# Reshaping a minibinder against a VbhA domain protein

The target is an antitoxin VbhA domain-containing protein from Polyangiaceae.

Target sequence: MRSKTETVAGLRRMLNEMLAARERGESAPRLSRTQGYMDGYMRALLDSGQVTRQELLEIVAVERARVSGPATAEIHPASLSA

Starting binder sequence: PTFREQVYALPDEEVVRIIAPGSPVLAELFAQSTSLEEKRIIIDFMIDAYPDFEEAAREALRRQ

A model of the two together, with the target as the first chain:
Amino acid sequence: MRSKTETVAGLRRMLNEMLAARERGESAPRLSRTQGYMDGYMRALLDSGQVTRQELLEIVAVERARVSGPATAEIHPASLSA
Amino acid sequence: PTFREQVYALPDEEVVRIIAPGSPVLAELFAQSTSLEEKRIIIDFMIDAYPDFEEAAREALRRQ
Repeated sequence: MRSKTETVAGLRRMLNEMLAARERGESAPRLSRTQGYMDGYMRALLDSGQVTRQELLEIVAVERARVSGPATAEIHPASLSA
Repeated sequence: PTFREQVYALPDEEVVRIIAPGSPVLAELFAQSTSLEEKRIIIDFMIDAYPDFEEAAREALRRQ
């Protein structure tokens, strides 16, 4: 239990850093490095059984919404990203 | 439809192919998922966090 709590907190920090770096407009090589770290961390957590797939995706969804806001903000046709 | 809605509508095989370069782990989770909600969670995150995914998705939509 101690390891899982610290593990989840680490994942949340890494997701936050990744989203914030994108928002700051960091260079492609820097984003790619952060993406690689996050991918390796997720793989380790899943392979060790410290989180389930459902738990991982719930954490991802919560952190994305916390940083970027609800996905529904892009539903308006006049607000298309084009 | 919105960009996000259009990406949701792409065939799963296409979405997996464009997720995988950025995150092999999320591509595996997408391919294994039987839940539309989980798939949308993955797509939403890839759009917000992975500029290369966003660009690849726009390219895939142009080819459709």

Every structure and effect described here is predicted by computation rather than measured.

## Helix 4 and the target's Leu57 and Arg64

Trial 1 makes the substitution I41L in the starting design, our initial reference. The binder's Ile41 rests against target Leu57 and Ala61. Gain, loss, or no real change in binding?

Prediction: Loss. Leucine reaches the same partners, so isoleucine's branching may simply fit better. Ile41 stays.

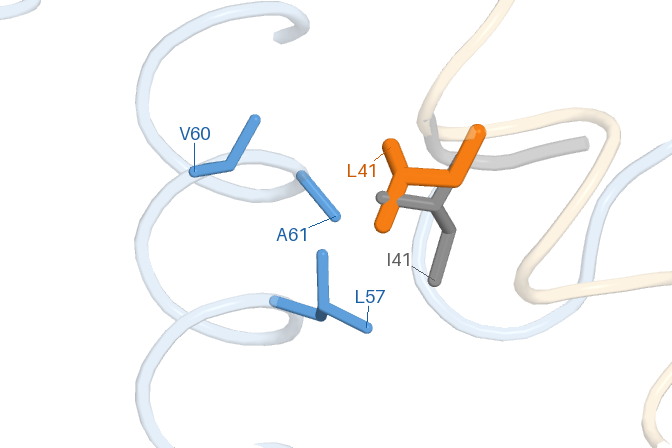
I41L beside target Leu57, Val60 and Ala61, with the old side chain gray, the new one orange and target residues blue. Each close-up shows one of several predicted models, with close polar atoms joined by dashes; only those that persist from model to model count as bonds in the text.

Trial 2 replaces the binder's Glu38, which lies against target Leu57. Does E38F favour binding or disfavour it?

Prediction: Disfavours it. The ring touches target Gln54 as well as Leu57, but an acid may better suit the area around target Arg53. Glu38 stays.

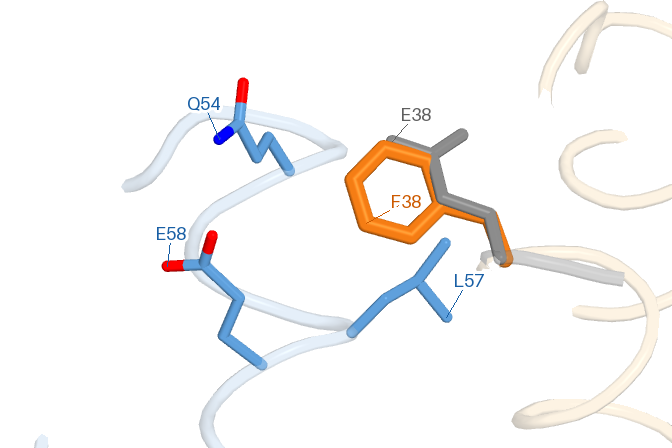
E38F with target Gln54, Leu57 and Glu58.

Trial 3 combines D44L and D48P. Both aspartates touch target Arg64; Asp48 forms a salt bridge with it and a backbone hydrogen bond with target Arg22. What would you expect this pair to do to binding?

Prediction: Probably weaken it. Leu44 gains a backbone bond with target Arg64 and Pro48 meets target Leu19, but Asp48's polar links vanish. That loss, or proline straining the helix, could be responsible. Neither is kept.

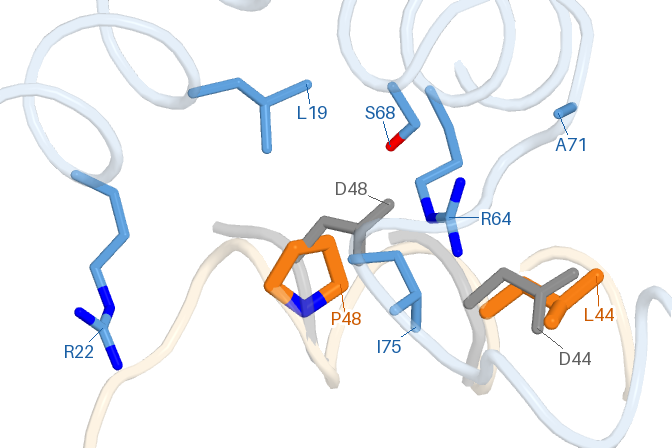
D44L and D48P with target Leu19, Arg22, Arg64, Ser68, Ala71 and Ile75.

## Helix 3 and its surroundings

Trial 4 tests L26F, where the binder's leucine contacts target Met42. Is it likely to hurt the interaction?

Prediction: No, it should actually help. Phe26 keeps that contact and reaches target Val60, probably filling a hydrophobic space more fully. This variant becomes the reference.

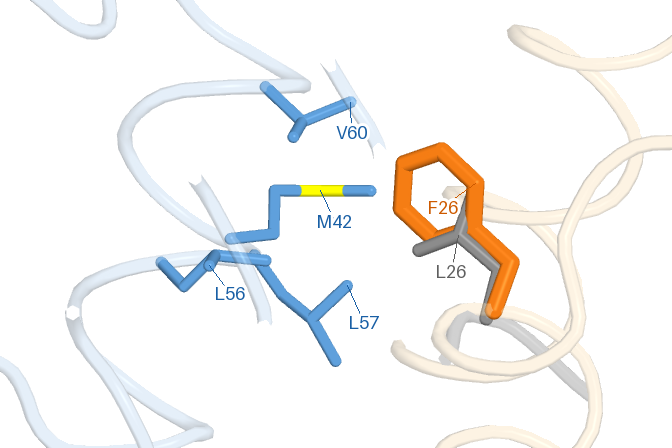
L26F with target Met42, Leu56, Leu57 and Val60.

Trial 5 pairs P24K with F30Y. Pro24 only grazes target Asp39 and Arg43, and Phe30 has no lasting target contact. Is this variant predicted to bind more strongly?

Prediction: Yes, it appears to. Lys24 makes a backbone hydrogen bond with target Asp39, while Tyr30 finds no partner. The backbone NH, which proline lacks, is a plausible cause, though neither substitution is tested alone. Both join the reference.

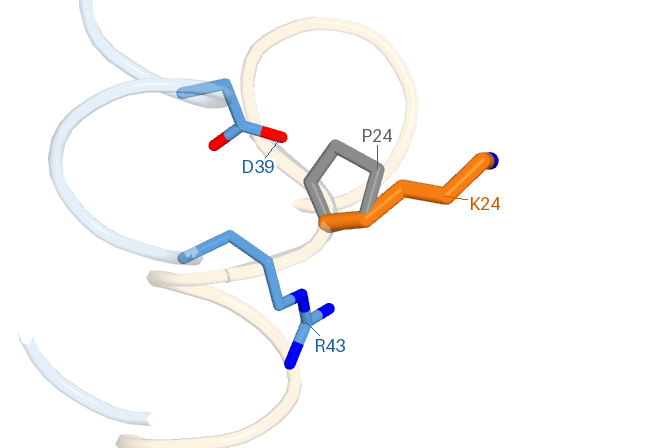
P24K with target Asp39 and Arg43.

Trial 6 changes the binder's Gln32, which brushes target Arg53. Is binding worse or better with Q32E?

Prediction: Neither; about unchanged. Glu32 forms a salt bridge with that arginine, but the cost of shedding water may offset the attraction. The reference stands.

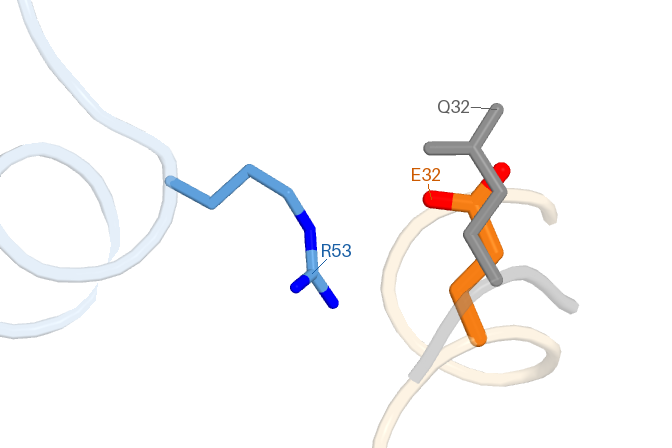
Q32E with target Arg53.

Trial 7 makes I18L, K24P and F26L. Ile18 has no stable target contact, Lys24 bonds to target Asp39, and Phe26 spans target Met42 and Val60. Gain, loss, or no real change?

Prediction: A large loss. Leu18 adds no contact, while the reversions remove position 24's hydrogen bond and position 26's reach to target Val60, probably undoing the earlier gains. All are discarded.

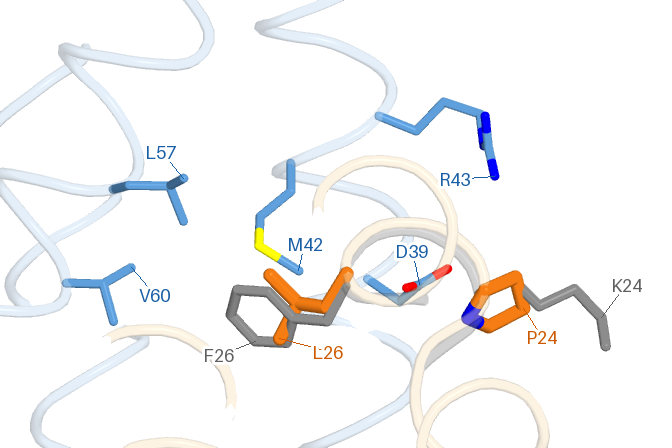
F26L and K24P with target Asp39, Met42, Arg43, Leu57 and Val60.

Trial 8 couples F26L with L29R. Phe26 touches target Met42 and Val60; Leu29 leans on target Arg53 and shares a backbone hydrogen bond with it. Does the pair favour binding or disfavour it?

Prediction: Strongly disfavours it. Leu26 makes only glancing contact, Arg29 sits beside target Arg53, and the binder's Glu38 loses its salt bridge to that residue. Charge repulsion likely compounds poorer packing. The reference stands.

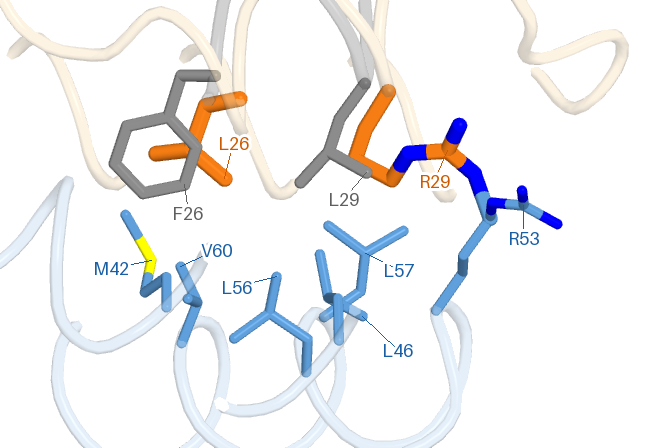
L29R and F26L with target Met42, Leu46, Arg53, Leu56, Leu57 and Val60.

## The charged rim

Trial 9 combines A9R, Q32E and E37R. Ala9 and Glu37 lack persistent target contacts, and Gln32 skims target Arg53. What would you expect these to do to binding, if anything?

Prediction: Probably strengthen it. Glu32 forms a salt bridge with target Arg53 and Arg37 with target Glu58, while Arg9 finds no partner. Since Q32E alone changes little, Arg37 or the combination may be responsible. All three enter the reference.

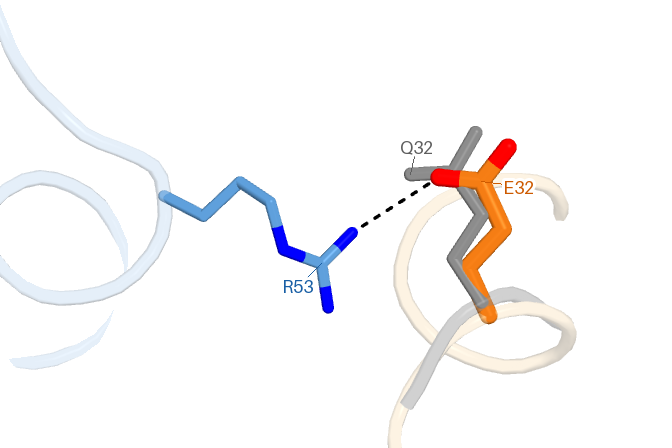
Q32E with target Arg53.

Trial 10 tests K24M, where the binder's backbone bonds to target Asp39. Is it likely to hurt the interaction?

Prediction: No, it probably stays the same. Met24 keeps the bond, suggesting that the backbone matters more here than the charge. The reference retains Lys24.

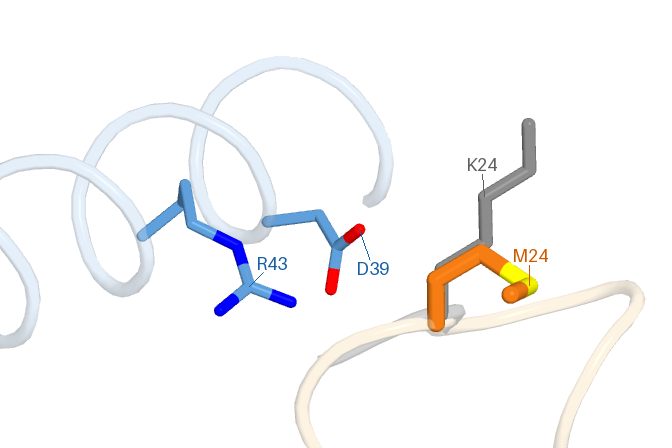
K24M with target Asp39 and Arg43.

## The hydrophobic centre and its borders

Trial 11 pairs I41E with Y50F. Ile41 nestles against target Leu57, Val60 and Ala61, and Tyr50 against target Met18 and Gln35. Is this variant predicted to bind more strongly?

Prediction: No, it appears to bind far more weakly. Phe50 adds contact with target Met38, but Glu41 holds only target Ala61, and the binder's Arg37 loses its salt bridge. A charge in a nonpolar patch is the likelier cause, though it is not isolated. Neither is kept.

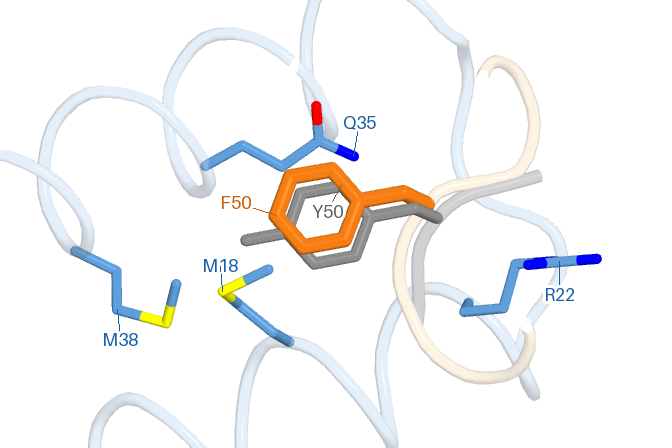
Y50F with target Met18, Arg22, Gln35 and Met38.

Trial 12 makes F26H and D44K. Phe26 covers target Met42 and Val60, while Asp44 pairs with target Arg64. Is binding worse or better?

Prediction: Much worse. The smaller, more polar His26 loses target Val60, and Lys44 still touches target Arg64 but replaces a salt bridge with like charges. Both may contribute, and both are dropped.

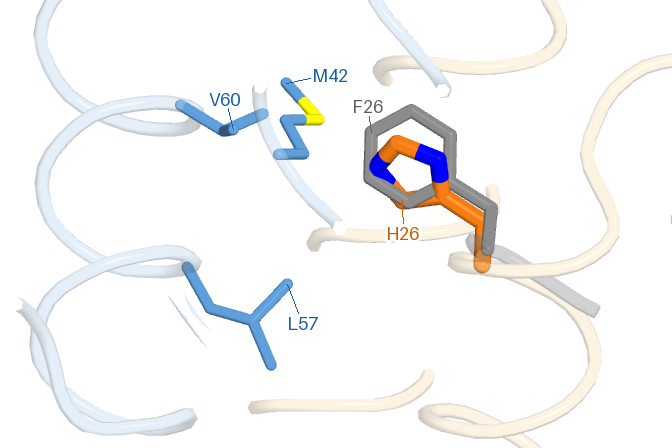
F26H with target Met42, Leu57 and Val60.

## Around the target's Arg43, Arg64 and Arg22

Trial 13 makes E28Q, at a glutamate that forms a salt bridge with target Arg43. Gain, loss, or no real change?

Prediction: No real change. Gln28 hardly meets the arginine, so the bridge seems dispensable. The reference keeps Glu28.

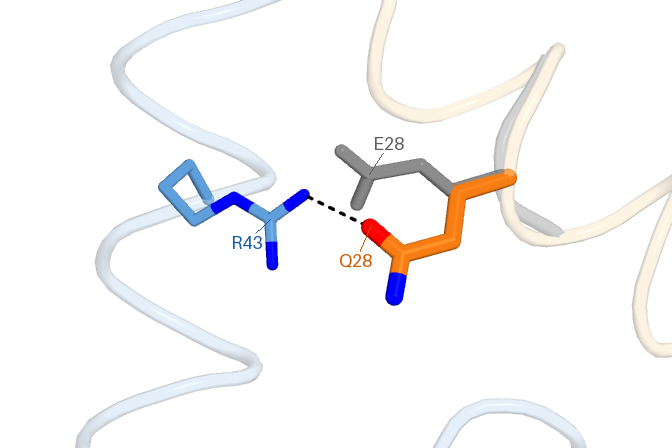
E28Q with target Arg43.

Trial 14 combines S23Y, K24H and D48Y. Ser23 and Lys24 hydrogen-bond to target Asp39, and Asp48 links to target Arg22 and Arg64. Does this set favour binding or disfavour it?

Prediction: Strongly disfavours it. His24 preserves the backbone bond, Tyr23 meets target Gln35 and Met38, and Tyr48 reaches target Leu19 and Val67. However, Ser23's hydrogen bond and the salt bridges to target Arg64 disappear, and the added packing apparently cannot compensate. None is kept.

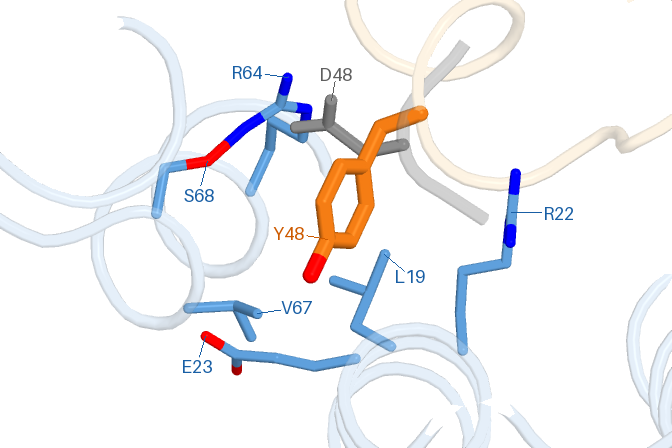
D48Y with target Leu19, Arg22, Glu23, Arg64, Val67 and Ser68.

Trial 15 reverses the charge of the binder's Arg4, which lies near target Arg64. What would you expect R4E to do to binding?

Prediction: Probably nothing. Glu4 makes no lasting target contact, and the original repulsion may be too weak to matter. Arg4 stays.

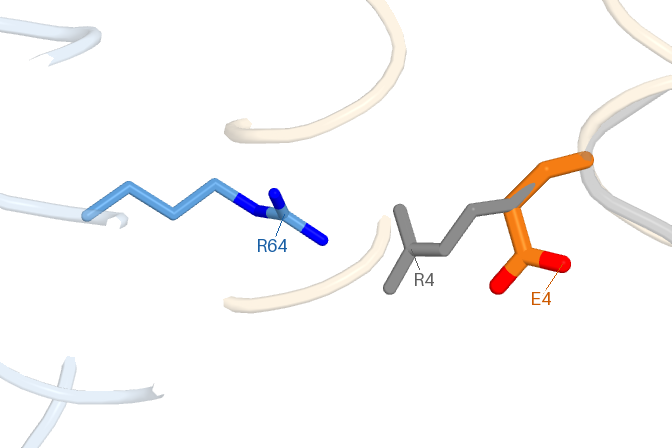
R4E with target Arg64.

Trial 16 pairs I42L with P51Q. Ile42 touches target Leu57, and Pro51 sits against target Arg22 and Leu31. Is the pair likely to hurt the interaction?

Prediction: Yes, it likely hurts it. Leu42 still touches target Leu57, but the binder's Ile41 no longer does, and Gln51 loses target Leu31. Looser packing at either site could explain this. Neither is kept.

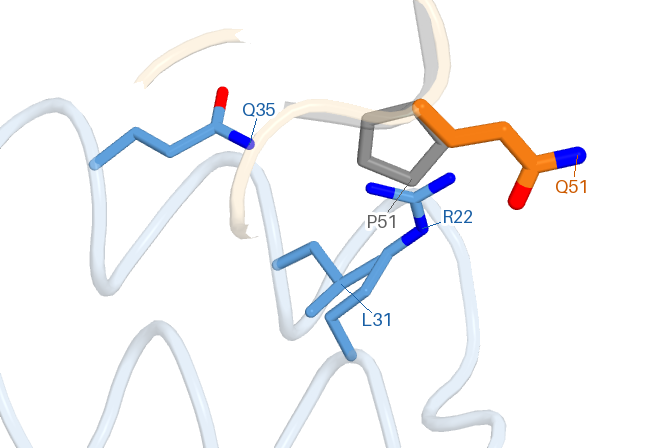
P51Q with target Arg22, Leu31 and Gln35.

## The whole interface

The best design carries A9R, P24K, L26F, F30Y, Q32E and E37R. Its interface is modelled with confidence, and its predicted binding is far better than the starting design's.

Final binder sequence: PTFREQVYRLPDEEVVRIIAPGSKVFAELYAESTSLREKRIIIDFMIDAYPDFEEAAREALRRQ

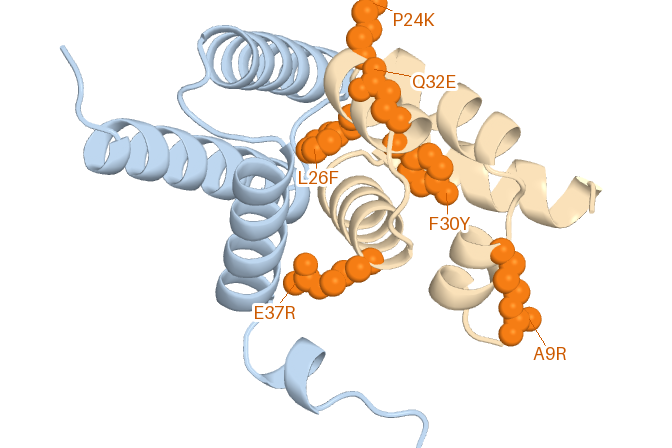
The final complex, with the target pale blue, the binder pale orange and substituted side chains as orange spheres.

The predictions favour a hydrophobic centre, with phenylalanine at binder position 26 against target Met42 and Val60, and isoleucine at 41 against target Leu57, Val60 and Ala61. The binder's Leu29, Ile42 and Pro51 look worth keeping, though they change only in combinations. Its Val25 and Phe45 are well packed in the model but untested.

Around that centre, they favour Ser23 and a free backbone NH at binder position 24 facing target Asp39, glutamate at 38 near target Arg53, and acids at 44 and 48 facing target Arg64. Arginine at 37, opposite target Glu58, may help alongside Glu32. Single charge changes at binder positions 4, 24, 28 and 32 matter little.

Drawing on combined substitutions, the predictions argue against proline at binder positions 24 or 48, smaller or polar side chains at 26, an acid at 41, and positive charges at 29 or 44 beside the target's arginines.